Scientist: What is the target, and where does the antibody sit?

Colleague: It is a DUF86 domain-containing protein from Geomonas, and the antibody Fv covers a patch of helices and a connecting loop. All structures and binding effects here are computed predictions, not experimental findings.

Scientist: Each chain is numbered sequentially.

Target: MTDDRKPRTLSEYLDDMQRSVNRLIEISGAGEAAFMANEDKQDAAIRHIQILGEVSGKLLKHYPAFVAENKSIPFRQISDMRNRLIHHYFGVSLDAVWKVLETDIPSLNVELGSLIVTSKNSIQKGRGVKI

Starting design: VH: QVQLQQSGAELVKPGASVKLSCKASGYSLAFTYDYWVKQRPGQGLEWIGEIQLVSGNTNFNEKFKSKATLTVDKSSSTAYMQLSSLTSEDSAVYYCTRDFTLAYWGQGTLVTVSA VL: DIQMTQSPASLSVSVGETVTITCRASENIDDDLAWYQQKQGKSPQLLVYAADILFDGVPSRFSGSGSGTQYSLKINSLQSEDFGSYYCQHNYNPPWTFGGGTKLEIK

Co-folded model of the target and the binder:
Amino acid sequence: MTDDRKPRTLSEYLDDMQRSVNRLIEISGAGEAAFMANEDKQDAAIRHIQILGEVSGKLLKHYPAFVAENKSIPFRQISDMRNRLIHHYFGVSLDAVWKVLETDIPSLNVELGSLIVTSKNSIQKGRGVKI
Amino acid sequence: QVQLQQSGAELVKPGASVKLSCKASGYSLAFTYDYWVKQRPGQGLEWIGEIQLVSGNTNFNEKFKSKATLTVDKSSSTAYMQLSSLTSEDSAVYYCTRDFTLAYWGQGTLVTVSA
Amino acid sequence: DIQMTQSPASLSVSVGETVTITCRASENIDDDLAWYQQKQGKSPQLLVYAADILFDGVPSRFSGSGSGTQYSLKINSLQSEDFGSYYCQHNYNPPWTFGGGTKLEIK
């Protein structure tokens, strides 16, 4: 998610988010002890949280009406957390990261999955509903 | 819409402690930090610190690290700040805020430290 | 700590004039700069974030600009409701410090 020359479509952004959420669920699947013992999982989790935040920021900027209509997803808060992580000035607390994986990511997965299904159904029906 | 409701004004004696509260509504708790800001009368604004709601993890402006304690009750959406060993320098309005850009502010809690 | 030097400290201007308030950081803050308005007896309110992005609901007569260490808030065609105090703040390396403020008085 480093190429800012051309904004992605709304559907592409949502798919990017879902892919990162799926990866984060996989990373956390063996539990906290496994996460705390594995530097590669820790690095991957931080990277995917940053991807979620970056995509959320792009949605806030490029699709503000969509964001306003879908307040069940905390796009602004996700973007704000990414901003916290990329500065690293407090140090990244792995406990704080784990709590996000344990609590916030499963909730986001439910809301994002529902939203993606609704979006694709609207396109398939040809109603002209904007995403 | 987003509302941050802070506890009422405090009149306290030097050396005491106070615990201020900030309850949010209309704002998701997921991925969220609560921030605190001090404003003395006729003075500017000072960032005190932050707390991540999901973990209770805190970071402070070093100036306030021994003065302020931040806690959170996730079930009630309430953040707390305790100020200890109060002096006249602690007389101020204290704000809670949400969002990395400090986009949402509570109404402020006036703390007056008077002998 | 990053120091934020805000100028002018106060300004008396007439409705309809254009105002510019400046904020200088002691080191590069990479556009991590916000502007706030505070009316007497009220909480601060966000106007601009990320140096030049207008917050939702803020009138378009407000605009931010700048980069690196130099930033400005511009208010075109000043309205009577625009008087109050204005603060910049960086959210780069903590602590996140504020400028000293600018009191804008309507003449």

The best design so far is the template. How does VH S28Y with VL W96Y fare?

Colleague: VH S28 has no stable contact, while VL W96 rests against target R84. The modelled interface is about as good as before. The pose shifts and VL Y96 hydrogen-bonds to R84, but VH F100 loses its backbone bond to target D80, perhaps cancelling the gain. The template stays.

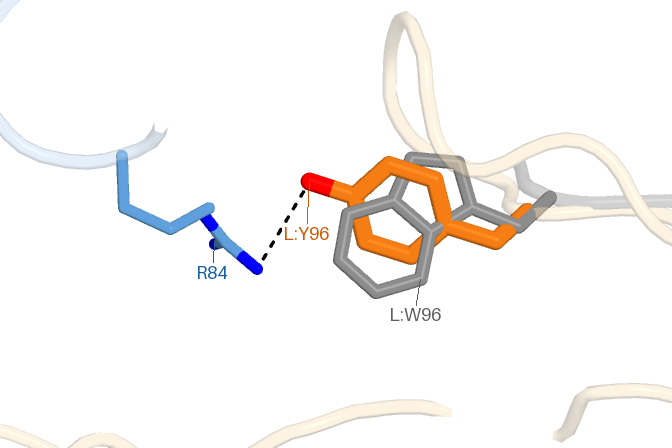
VL W96Y beside target R84, with the old side chain gray, the new one orange and target residues blue. The close-ups each come from a single predicted structure, whose polar contacts are dashed; the description keeps to bonds found in a majority of the models.

Scientist: And VH S28A/F100I with VL D32F?

Colleague: VH F100, in CDR-H3, lies against target D80, N83 and R84, and VL D32 grazes target H87. The modelled interface deteriorates sharply, leaving no reliable pose. Losing the flat ring may matter, though no mutation is isolated.

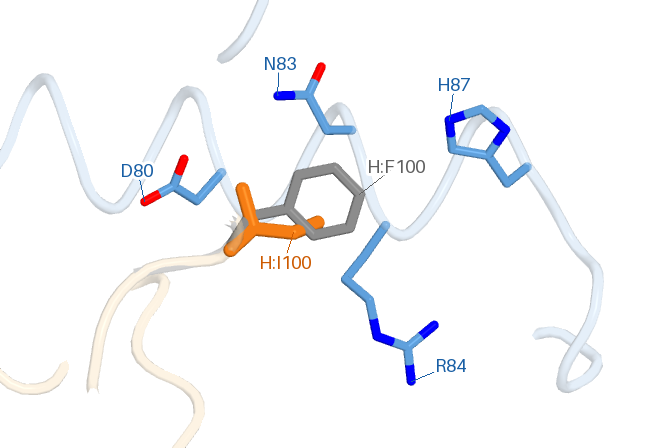
VH F100I overlaid on the template pose, with target D80, N83, R84 and H87.

Scientist: What about VH F31N/T32M/V54W/D99N?

Colleague: VH F31 nestles among target I78, M81 and V100. VH T32 brushes target Q77, VH V54 meets target K99 and T103, and VH D99 salt-bridges target R76. This candidate is computed to be very unfavorable, with no dependable placement. It probably suffers from removing both a hydrophobic anchor and a charge pair.

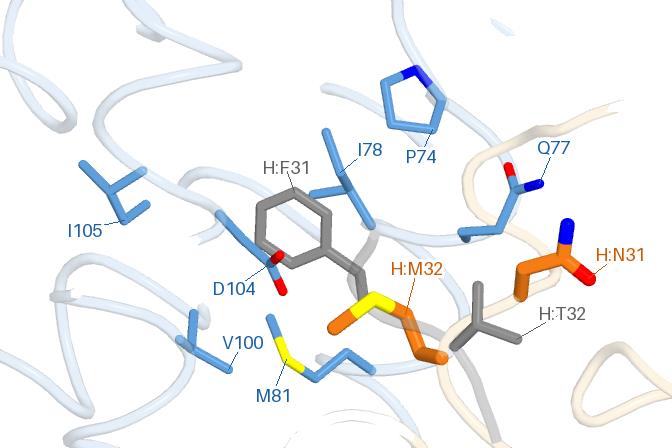
VH F31N/T32M overlaid on the template pose, near target Q77, I78, M81 and V100.

Scientist: VH Y27F/F31Y/Y33N with VL N93K?

Colleague: Besides that anchor, these replace VH Y27 on target Q77, VH Y33 on target R84 and VL N93 on target Y89. The modelled interface deteriorates severely, and the pose is uncertain. Burying a hydroxyl at VH 31 could be one cost.

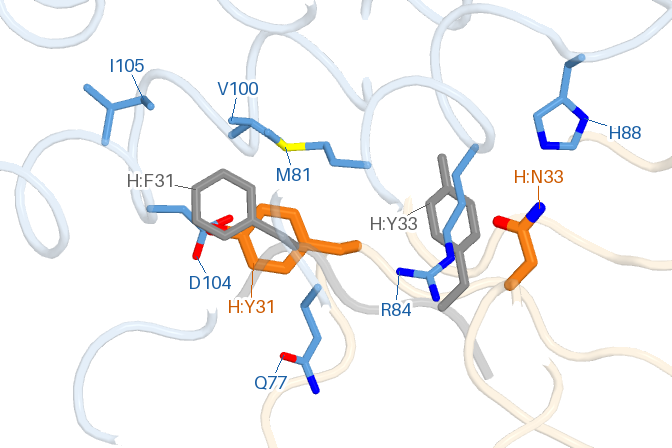
VH F31Y/Y33N near target M81, R84 and V100.

Scientist: What comes of VH S28G/F31S with VL Y92G/P94L?

Colleague: VH F31 fills its hydrophobic patch, VL Y92 skims target H87, and VL P94 contacts target Y89 and F90. The set is computed to be strongly unfavorable and yields no trustworthy pose. Serine is probably too small for the patch, and glycines may loosen the loops.

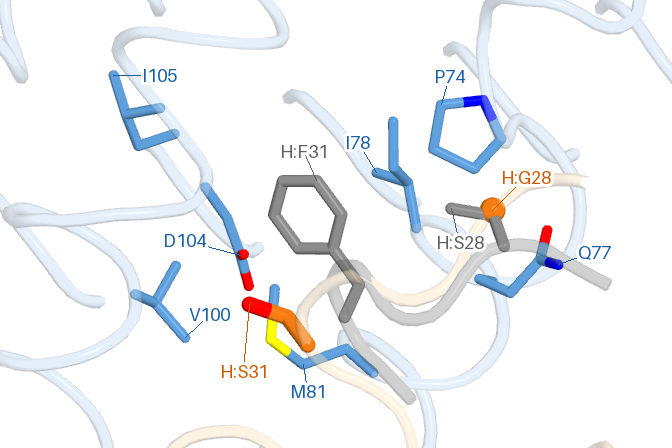
VH S28G/F31S overlaid on the template pose, near target I78, M81 and V100.

Scientist: And VH A30S/N57Q?

Colleague: VH A30, in CDR-H1, sits against target D104, while VH N57 grazes target S93 and A96. The modelled interface improves, making this the template. VH S30 hydrogen-bonds to target T103 and D104 and touches K99. VH Q57 remains peripheral, so the small hydroxyl among polar neighbors is the likelier contributor.

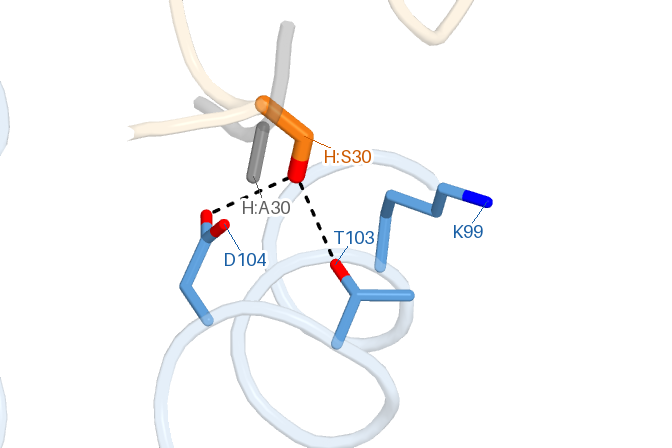
VH A30S with target K99, T103 and D104.

Scientist: How about VH Y27F/F100D with VL P94Q?

Colleague: VH Y27 touches target Q77, VH F100 covers target D80, N83 and R84, and VL P94 meets target Y89 and F90. The modelled interface deteriorates greatly, with no credible pose. Aspartate may be repelled by target D80.

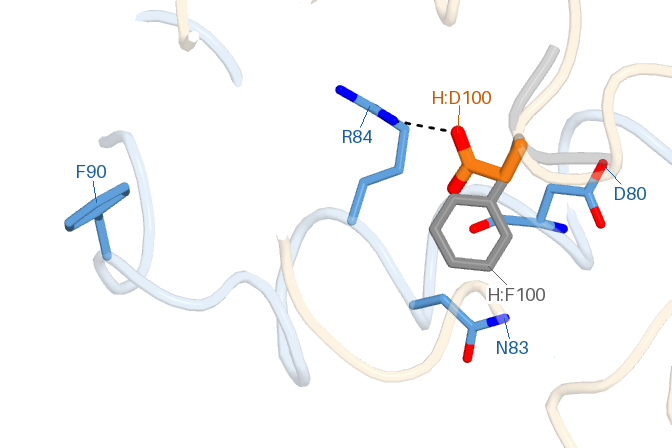
VH F100D with target D80, N83, R84 and F90.

Scientist: VH F31W/D34F with VL D32F?

Colleague: In this template VH F31 contacts target M81, R84, L85, A96 and V100, and neither aspartate has a steady partner. The combination is computed to be favorable and becomes the template. VH W31 keeps those neighbors, VL F32 reaches target N83, and VH F34 makes no lasting contact. The larger ring plausibly fills the patch better, although the credit cannot be apportioned.

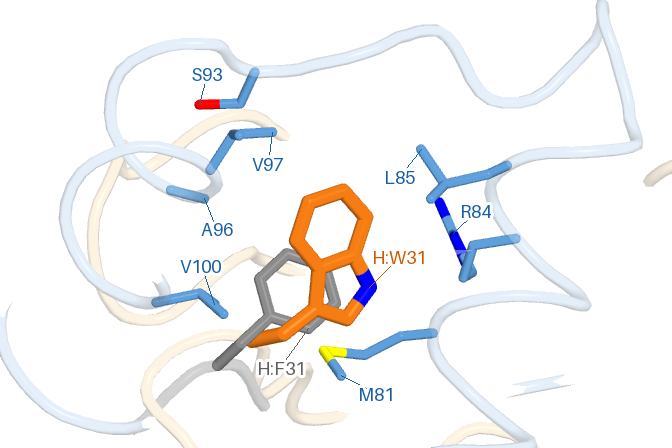
VH F31W among target M81, R84, L85, A96 and V100.

Scientist: What happens with VH R98G/F100H/A103Q and VL F55K?

Colleague: VH F100 still covers its site, VH R98 brushes target Q77, and target R76 touches VL F55 and, faintly, VH A103. The modelled interface deteriorates sharply. VH H100 retains only target D80. Although VH Q103 hydrogen-bonds to R76, that arginine loses its links to VH D99, VH Y104 and VL F55, probably a poor trade.

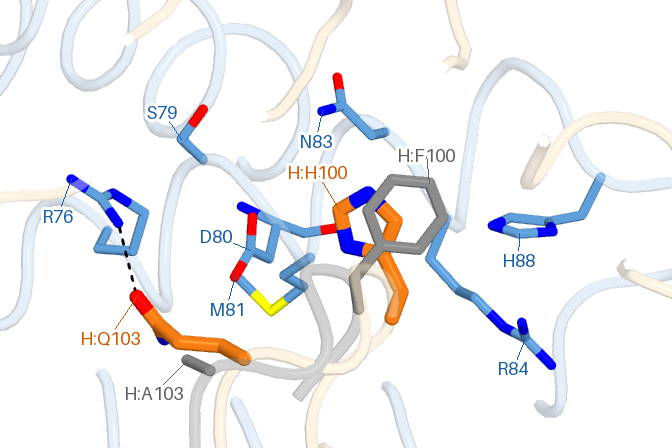
VH F100H/A103Q near target R76, D80, N83 and R84.

Scientist: And VH L29I/Y104F with VL Y49N/D52N?

Colleague: VH L29 touches target P74, Q77 and D104, both tyrosines engage target R76, and VL D52 salt-bridges target K61. These mutations are computed to be highly unfavorable. VH I29 gains a backbone bond to Q77 and VL N49 bonds to R76, but the K61 bridge disappears, as do R76's bonds to VH D99, T101 and residue 104. Those polar losses likely dominate.

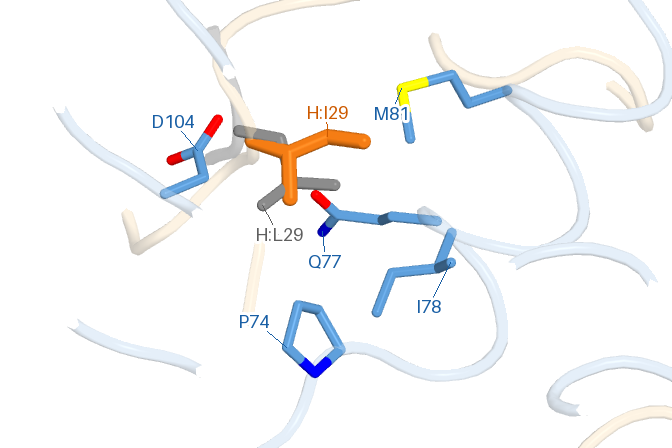
VH L29I with target P74, Q77, I78, M81 and D104.

Scientist: VH L29F/Y35K with VL I53E/W96D?

Colleague: VH L29 sits as before, VH Y35 hydrogen-bonds to target R84, and VL I53 and W96 touch target K61 and F90, respectively. The modelled interface holds level, so the template stays. VH F29 adds hydrophobic packing and VL E53 salt-bridges K61. Lost bonds to target R76 and T103, plus VH K35's positive charge beside R84, may offset that.

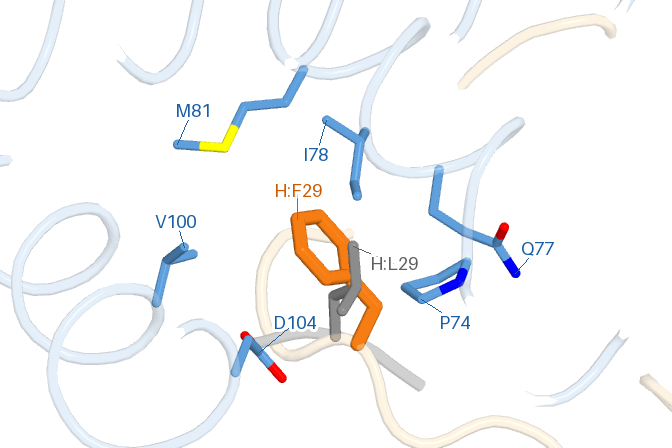
VH L29F near target P74, I78, M81 and V100.

Scientist: What about VL N91K/Y92S?

Colleague: In CDR-L3, N91 has no regular partner and Y92 leans on target H87. The modelled interface deteriorates. Both new residues make backbone hydrogen bonds to H87, so the contacts offer no clear explanation, unless the lost ring packing matters more.

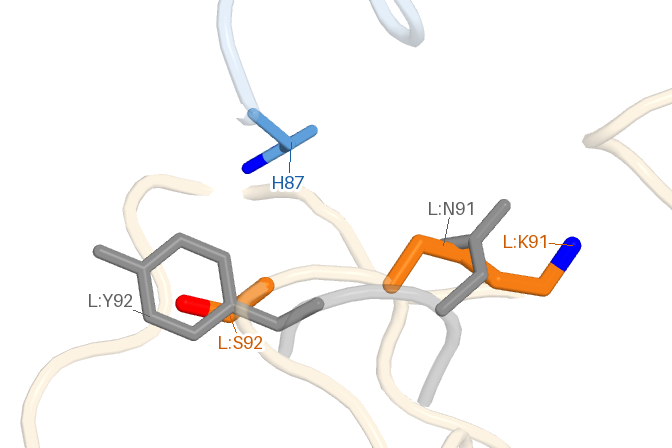
VL N91K/Y92S beside target H87.

Scientist: And VH L29I/S55D with VL Y49R?

Colleague: VH L29 contacts target Q77 and its neighbors, VH S55 grazes target S93, and framework residue VL Y49 supports target R76. This is computed to be very unfavorable. VH I29 and D55 hydrogen-bond to Q77 and S93, respectively, and VL R49 salt-bridges target D80. However, VH T101 releases R76 and VL D52 releases target K61. Placing arginine against arginine may disturb that network.

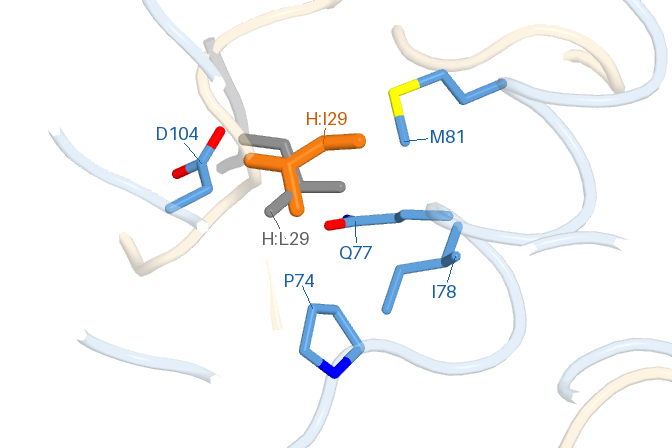
VH L29I near target Q77, I78, M81 and D104.

Scientist: How does VH Y27T/Y35I with VL N91G do?

Colleague: VH Y27 now rests on target P74, VH Y35 bonds to target R84, and VL N91 lacks a steady contact. The modelled interface deteriorates. Both smaller VH side chains scarcely reach the target, suggesting that the tyrosines' reach is useful.

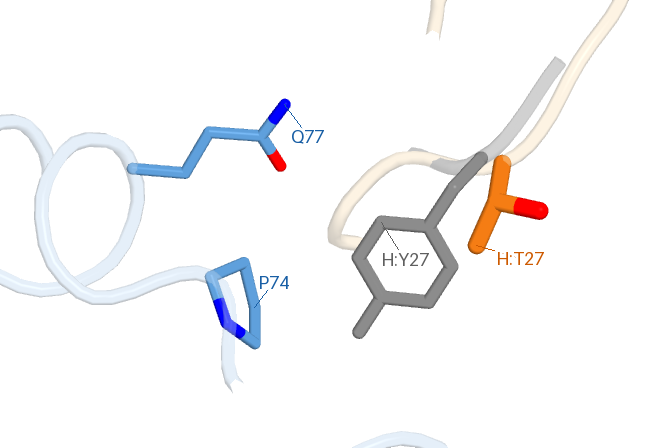
VH Y27T with target P74 and Q77.

Scientist: VH L29I/S55D with VL N93S/P94L?

Colleague: VH L29 and S55 again start beside target Q77 and S93, while VL N93 and P94 contact target Y89 and F90. The modelled interface improves, and this becomes the template. VH I29 makes a backbone bond to Q77 and packs against target I78 and M81, VH D55 bonds to S93, and the new VL residues touch only lightly. The same VH pair accompanies VL Y49R in the earlier candidate, which suggests that arginine is the liability there.

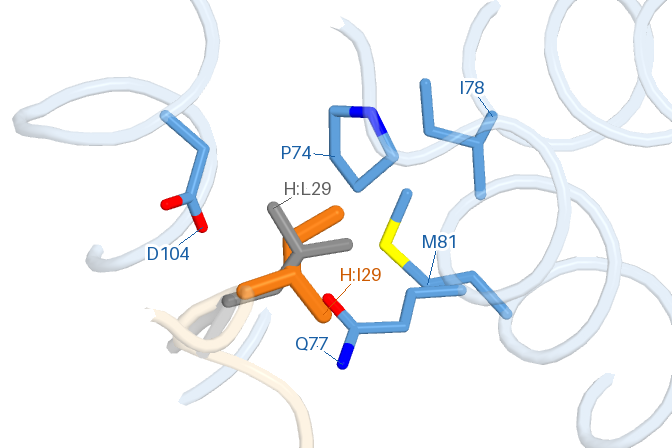
VH L29I amid target P74, Q77, I78, M81 and D104.

Scientist: What about VH W31L/D99W with VL N91I?

Colleague: VH W31 occupies the hydrophobic patch, VH D99 engages target R76 and Q77, and VL N91 skims target H88. The candidate is computed to be strongly unfavorable and cannot be placed reliably. A smaller anchor and a missing salt bridge are both plausible causes.

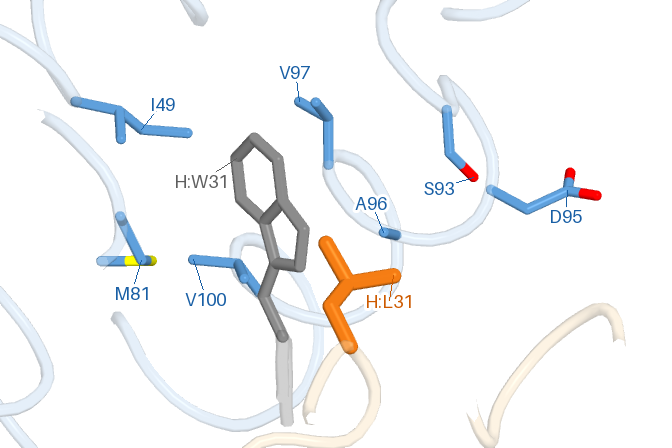
VH W31L overlaid on the template pose, near target M81, A96 and V100.

Scientist: And VH Y35F/F100L/A103V with VL Y92W?

Colleague: VH Y35 bonds to target R84, and VH F100 spans target D80, N83, R84 and H88. VH A103 brushes target R76, while VL Y92 holds target H87. The modelled interface deteriorates steeply. VL W92 preserves its contacts and VH V103 meets R76, but VH T101 loses its bond there. VH F35 lacks the hydroxyl for R84 and VH L100 misses N83 and H88, which probably adds to the cost.

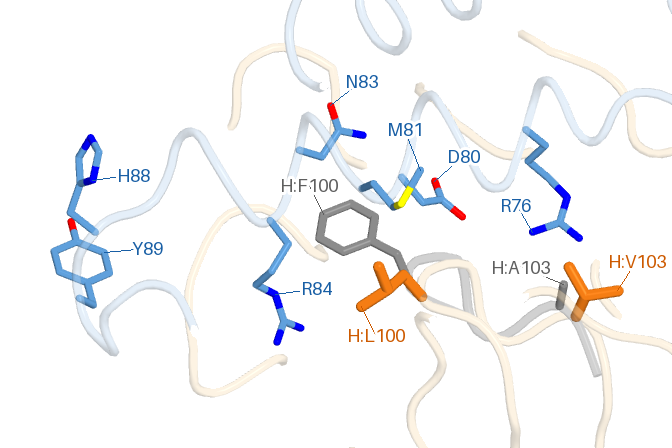
VH F100L/A103V near target R76, D80, N83, R84 and H88.

Scientist: Which design is best overall?

Colleague: The one carrying VH L29I/A30S/F31W/D34F/S55D/N57Q and VL D32F/N93S/P94L. Its modelled interface improves greatly on the start and is predicted with confidence.

Final design: VH: QVQLQQSGAELVKPGASVKLSCKASGYSISWTYFYWVKQRPGQGLEWIGEIQLVDGQTNFNEKFKSKATLTVDKSSSTAYMQLSSLTSEDSAVYYCTRDFTLAYWGQGTLVTVSA VL: DIQMTQSPASLSVSVGETVTITCRASENIDDFLAWYQQKQGKSPQLLVYAADILFDGVPSRFSGSGSGTQYSLKINSLQSEDFGSYYCQHNYSLPWTFGGGTKLEIK

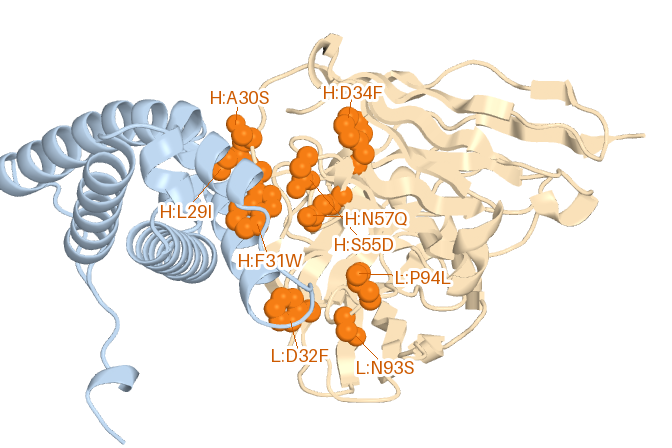
The final complex, with the target pale blue, the binder pale orange and side chains that differ from the start as orange spheres.

Scientist: So what does this target want from a binder?

Colleague: The predictions favor a large hydrophobic aromatic at VH 31 against target M81, L85, A96 and V100, flanked by a hydrophobic residue at VH 29 and a small hydroxyl at VH 30 for target T103 and D104. They also favor phenylalanine at VH 100 and partners for the target's positive charges: VH Y33, Y35 and E50 for R84; VH D99, T101 and Y104 with VL Y49 and F55 for R76; and VL D52 and D56 for K61 and K71.

They disfavor small or polar replacements at VH 31 or 100, new positive charge near target R76, and trading its partners for scattered new bonds. Because the mutations come in groups, each single-position preference remains an inference.